The starting design is a 92-residue minibinder with no reliably predicted position on its target, a ribbon-helix-helix domain-containing protein from an unclassified Azospirillum. All structures and binding effects here are computed, not measured, and may be mistaken.

Target sequence: MKTNKIAIVFTLCETPMTVELEEEFWDGLQDVAACQNTDLATLVERLNCRRGAESLTSALRMFAISYYRSAAKAQESGAVLLRAN

Starting binder: SEEEEEEETEEERKARYAEVDEIASRALKNLGVNPAEIERILEEAFKEVDKDSSDDEIEAIVFKVQLKFLRKKTGMSPREAMLALFKAAAAN

The two are predicted to dock like this:
């Protein structure tokens, strides 16, 4: 009931596009952008340019999820590269 | 434009939901949420899932509802709540 989708308009590849995404994911993407010393619009543009056949909203959600999943693993293990021998 | 003629059976759809439900339930249990609240949270989340939702979309919807609950209960920032959920989900 509390699915508040927020619409933000971006200029992507010289085309204005409206992107609707849940508030929690916008908050997470904004945190990611800050951690990368960039802003939300730049992050969205990069992800749009690099997405394959996925919709933009699906790509944005999965990026936010993947970013935090990787951050949690790095904090927990610290050595993702050590599993091979 | 396409060839999306395949229809998923109801049993296949239930199997996809059950996998996500199990993972999400474990994460909430690891965060100390009691079983009755876990059931309610996941029930609410799955009400938002469409039959055409992909596995990734289902995961994102469930995660969104878990985030809302965790932030409301703990007052965590979005970043703190996201990290806490993923740490709890990664714990095996």
């Amino acid at each position: 009931m509390k699915t508040n989708k927020i619409a933000i308009v971006f200029t992507l590849c010289e085309t204005p596009m409206t992107v609707e995404l849940e508030e929690e994911f916008w908050d997470g993407l904004q945190d990611v952008a800050a951690c990368q010393n960039t802003d939300l619009a730049t992050l969205v543009e990069r992800l749009n340019c690099r997405r394959g056949a996925e919709s933009l909203t699906s790509a944005l959600r999965m990026f936010a999820i993947s970013y935090y999943r990787s951050a949690a693993k790095a904090q927990e293990s610290g050595a993702v590269l050590l599993r091979a021998n | 434009s396409e060839e999306e003629e395949e229809e998923e059976t109801e049993e296949e759809r239930k199997a996809r939901y059950a996998e996500v439900d199990e993972i999400a339930s474990r994460a909430l249990k690891n965060l100390g949420v009691n079983p009755a609240e876990i059931e309610r949270i996941l029930e609410e989340a799955f009400k938002e899932v469409d039959k055409d939702s992909s596995d990734d979309e289902i995961e994102a919807i469930v995660f969104k509802v878990q985030l809302k609950f965790l932030r409301k209960k703990t007052g965590m920032s979005p970043r703190e709540a996201m990290l806490a959920l993923f740490k709890a989900a990664a714990a095996n």

What happens when the binder takes the swaps E59M and K68E in its third helix? Predicted binding is reduced. One charge is removed and another reversed, but neither version has a dependable placement, so contacts cannot explain the loss.

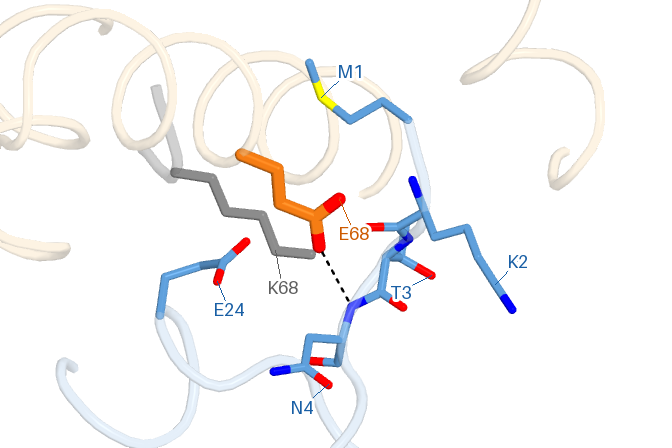
K68E near target Met1, Lys2, Thr3, Asn4 and Glu24, with the old side chain gray, the new one orange and the target blue. The close-ups each come from a single predicted structure, whose polar contacts are dashed; the discussion ignores those that don't recur across predictions.

How do M82F, F86D and K87A fare in the fourth helix? Together they are predicted to be harmful. The binder still has no clear docking site, and no single swap can be blamed.

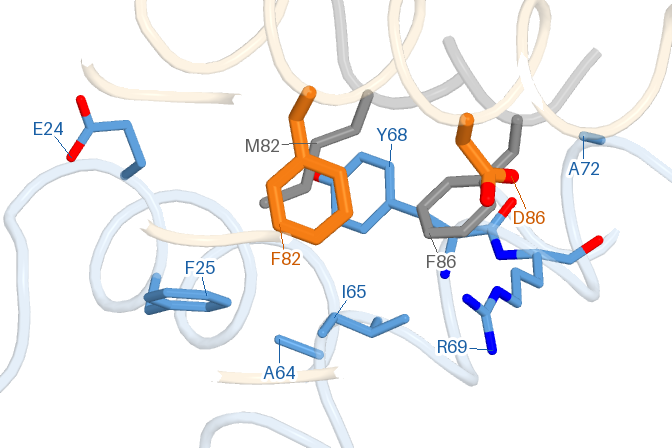
F86D and M82F beside target Phe25, Ile65, Tyr68 and Arg69.

What about E44K, A60F and K87R, spread over three helices? Predicted binding is unchanged. A reversed charge, an added ring and an exchange of basic residues leave the placement uncertain.

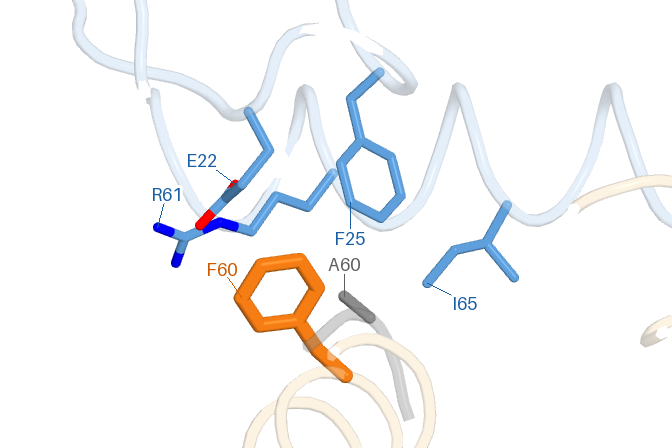
A60F with target Glu22, Phe25, Arg61 and Ile65.

Does E5N make a difference? It is predicted to be neutral. It removes a negative charge from a binder loop without settling how the proteins meet.

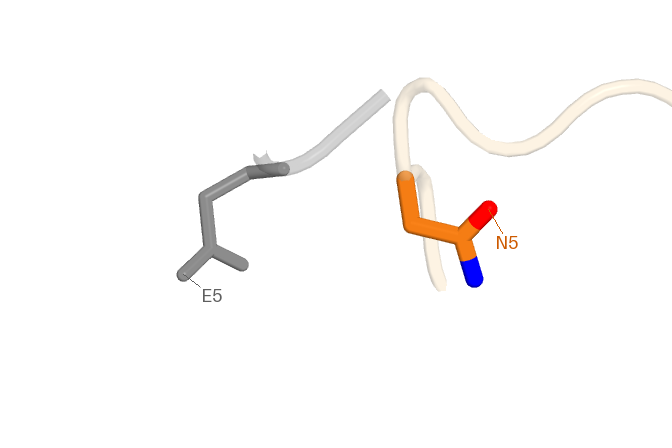
E5N, with the old binder laid onto the new pose and no target residue in range.

What comes of E48R, A60M and F86A? The set is predicted to be harmless, though no gain. With no defined interface, this says little about the value of the binder's Phe86 ring.

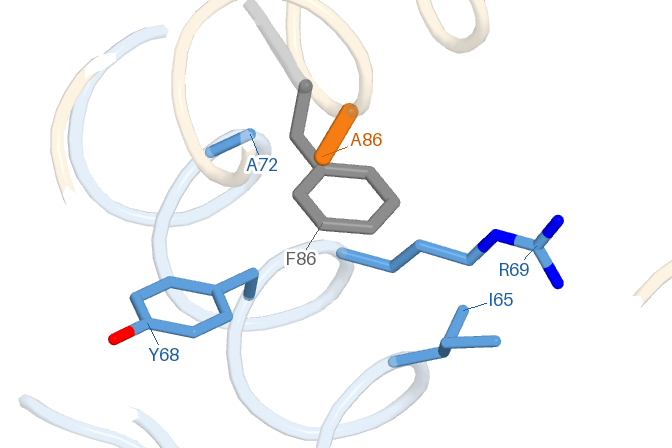
F86A near target Ile65, Tyr68, Arg69 and Ala72.

How does the fourth helix take P78Y, F86V and K87G? The modelled interaction gets weaker. Valine and glycine both form helices poorly, which may contribute, but there are no trustworthy contacts to consult.

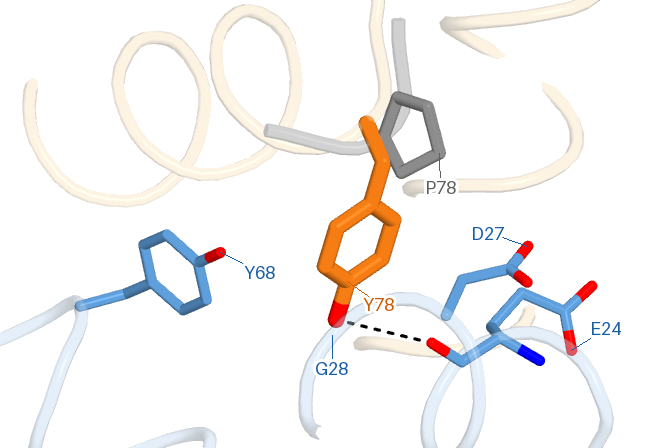
P78Y beside target Glu24, Asp27, Gly28 and Tyr68.

And L67D with F86R and K87Q? These swaps are predicted to be deleterious. Two hydrophobic side chains become charged, possibly costing useful nonpolar surface, though the docking remains unresolved.

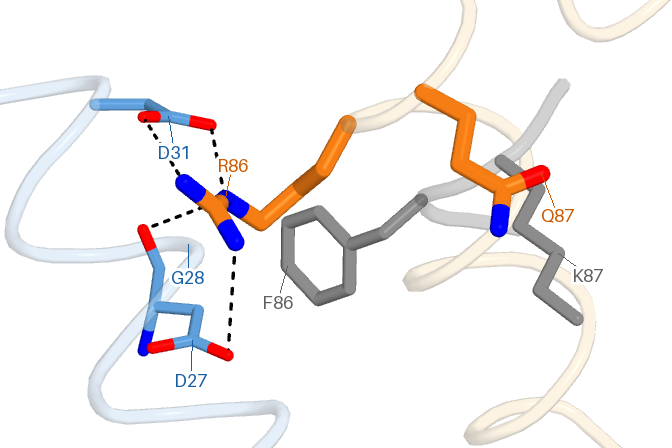
F86R and K87Q near target Asp27, Gly28 and Asp31, with the old binder laid onto the new pose.

Where do E59R, R79K and F86D lead? Predicted binding is reduced, again without a reliable arrangement to explain why. No swap so far is kept, so the starting sequence remains the working design.

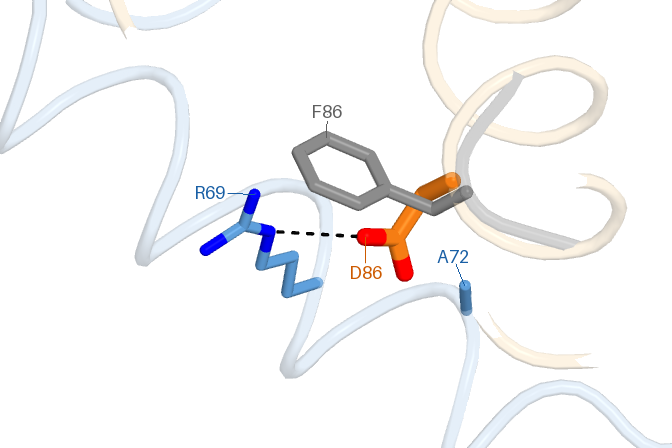
F86D near target Arg69 and Ala72, with the old binder overlaid on the new pose.

What does A88G do alone? Predicted binding is unchanged. The fourth helix loses a methyl group, the binder stays unplaced, and the swap is dropped.

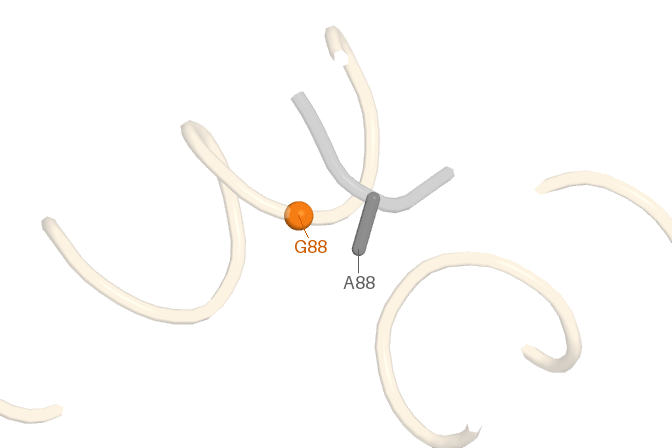
A88G, with no target residue close enough to draw.

What follows from R40E, K64A and M82F? The modelled interaction gets much stronger, and this becomes the working design. The binder now has a definite seat: its Ala64 rests against target Glu22 and Phe25, and its Phe82 against target Phe25, Gly28 and Tyr68. Binder Glu40 makes no lasting contact.

Plausibly, the small alanine lets the third helix approach while the new ring joins the target's aromatic pair. No swap is isolated, however, and M82F appeared earlier in a design that lost ground, so its company seems to matter.

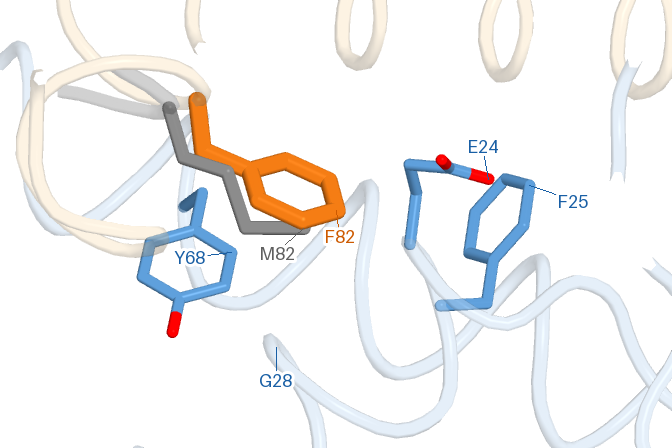
M82F among target Glu24, Phe25, Gly28 and Tyr68.

How does this design respond to L83V and F86Q? Predicted binding is sharply reduced. Beforehand, binder Leu83 lies against target Tyr68, Ala71 and Ala72, and binder Phe86 against target Ile65, Tyr68 and Arg69. Afterward, the binder can no longer be placed with confidence. Shortening one side chain and making the other polar probably undoes the cover over this largely nonpolar patch. Both swaps are discarded.

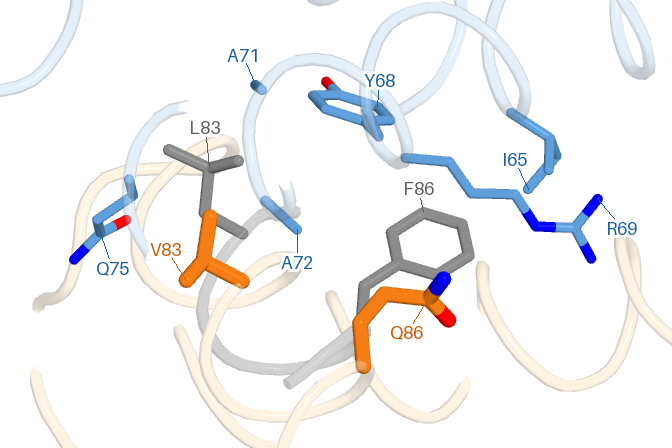
L83V and F86Q facing target Ile65, Tyr68, Arg69, Ala71, Ala72 and Gln75.

What is the effect of P78I in the fourth helix? It is predicted to be beneficial and joins the working design. Binder Pro78 touches only target Asp27, whereas isoleucine also reaches Glu24 and Gly28. Glycine has no side chain, so it likely leaves a hollow that a branched hydrocarbon can fill. Binder Phe82 gives up its own contact with that glycine, apparently an affordable trade.

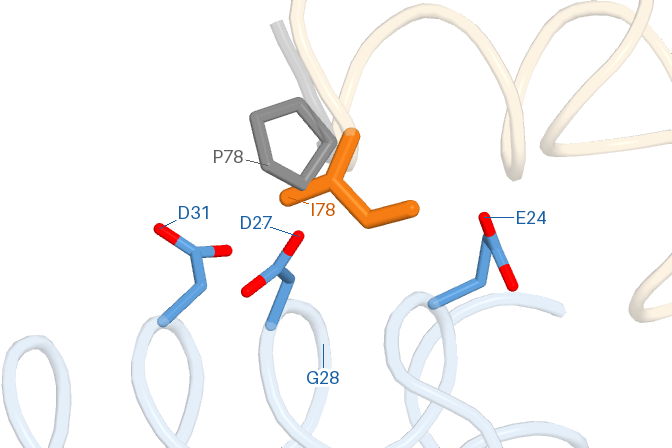
P78I against target Glu24, Asp27, Gly28 and Asp31.

What if E59D, L67H and F82N come next? They are predicted to be very harmful and are not kept. In the working design, binder Glu59 only grazes target Arg69, binder Leu67 leans on target Glu24, and binder Phe82 meets target Phe25, Ile65 and Tyr68. With the swaps, the docking becomes uncertain. Losing the central ring to a small amide is a likely cause, though the other changes may share the blame.

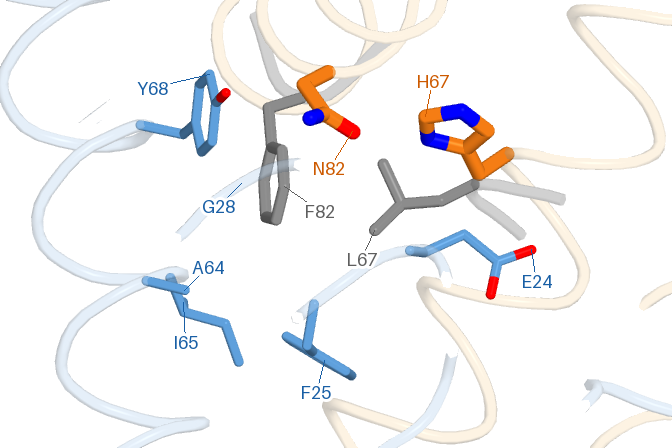
F82N and L67H with target Glu24, Phe25, Ile65 and Tyr68.

How do E48H, A60L and F86D play out? The modelled interaction gets far weaker, so the working design stands. Binder His48 rests on target Thr3, which the glutamate only brushed, and binder Leu60 keeps alanine's target partners, Phe25 and Arg61. Binder Asp86 forms a salt bridge with target Arg69 but loses the ring's contacts with Ile65 and Tyr68. Elsewhere, binder Leu83 gains contact with target Tyr68, while binder Lys87 loses its hydrogen bond to target Gln75.

A charge pair seems a poor substitute for nonpolar packing here. Every design with F86D has fared worse, although always alongside other swaps.

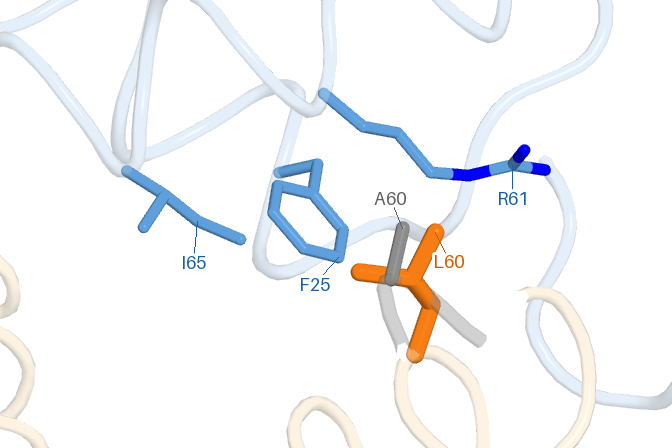
A60L beside target Phe25, Arg61 and Ile65.

What do R79H and F86I bring? Predicted binding is improved, and both enter the working design. Binder His79 still lies against target Asp31 and Tyr68, with a hydrogen bond to the aspartate replacing arginine's salt bridge. Binder Ile86 keeps target Tyr68 and Arg69 but misses Ile65. These local changes do not obviously explain the gain. The helix may sit more snugly overall, since binder Phe82 picks up target Gly28 and binder Leu83 picks up target Tyr68.

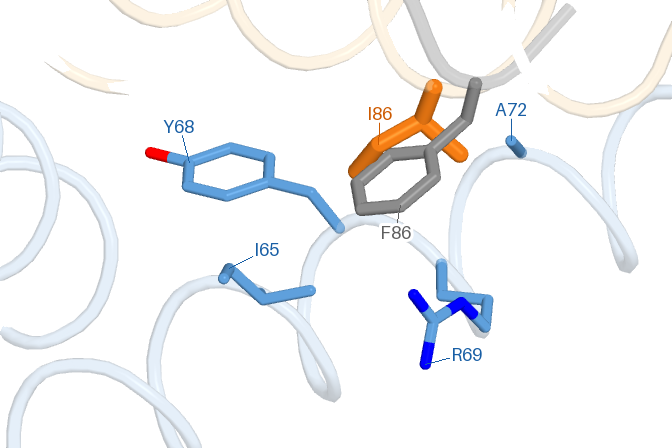
F86I near target Ile65, Tyr68, Arg69 and Ala72.

Do D56N, K72E and I86L shift the balance? They are predicted to be neutral and are left behind. Binder Asn56 sits more fully on target Met62, binder residue 72 touches target Met1 with either charge, and binder Leu86 keeps isoleucine's partners. Among other shifts, binder Glu59 gains a salt bridge with target Arg69, while binder Lys68 loses a hydrogen bond to the backbone of target Lys2. Position 86 appears to accept either aliphatic side chain.

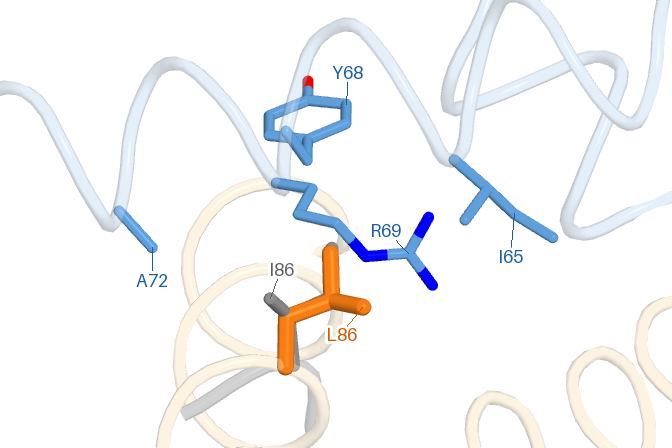
I86L alongside target Ile65, Tyr68, Arg69 and Ala72.

What results from E5N, F63I and H79R? The combination is predicted to be helpful and is kept. Binder Phe63 touched target Phe25, whereas its replacement meets target Ile65. Binder Arg79 restores the salt bridge to target Asp31, and binder residue 5 has no stable contact before or after. Binder Glu59 also pairs with target Arg69, binder Lys68 reaches target Thr3, and binder Phe82 trades target Gly28 for Ile65. Repacking and charge pairing could both contribute, but their shares cannot be separated.

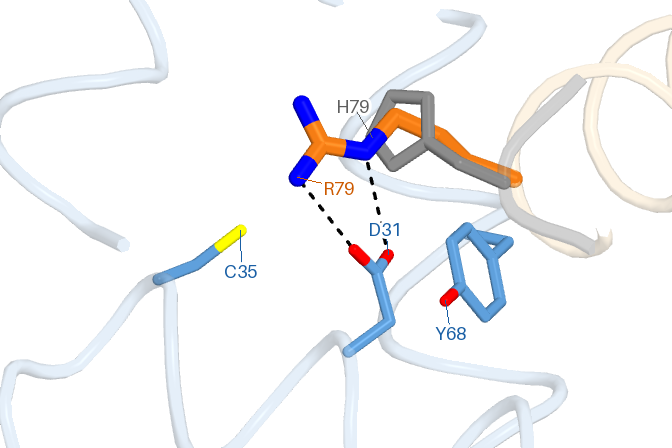
H79R with target Asp31, Cys35 and Tyr68.

This last design is the best overall, with a confidently modelled interface and predicted binding far better than at the start. It carries E5N, R40E, F63I, K64A, P78I, M82F and F86I.

Final binder: SEEENEEETEEERKARYAEVDEIASRALKNLGVNPAEIEEILEEAFKEVDKDSSDDEIEAIVIAVQLKFLRKKTGMSIREAFLALIKAAAAN

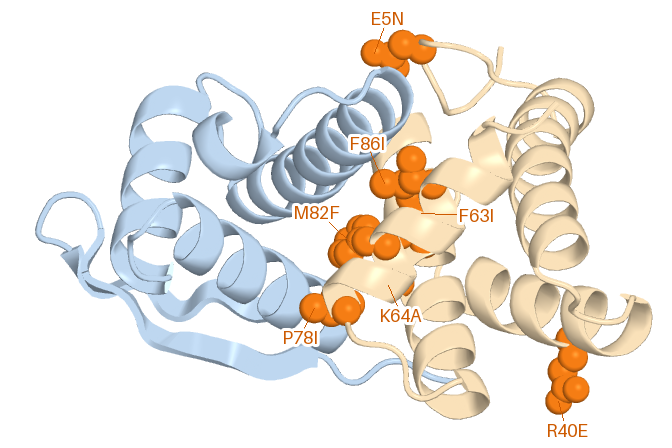
The whole final complex, with the target pale blue, the binder pale orange and side chains that differ from the start as orange spheres.

The predictions favor a binder whose third and fourth helices lay a nonpolar face across target Phe25, Ile65 and Tyr68. On the binder, that means an aromatic ring at 82, leucine at 83, isoleucine at 63, isoleucine or leucine at 86, and small alanines at 60 and 64. Isoleucine at 78, over target Gly28, is the only gain traced to a single swap, so the other preferences are inferred from combinations.

Around this core, the model favors complementary polar partners: binder Lys68, Arg71 and Arg79 pair with target Glu24, Asp27 and Asp31 respectively, binder Glu59 with target Arg69, and binder Lys87 with target Gln75. The predictions argue against polar or charged side chains at binder positions 67, 82 and 86, even where one offers a new salt bridge.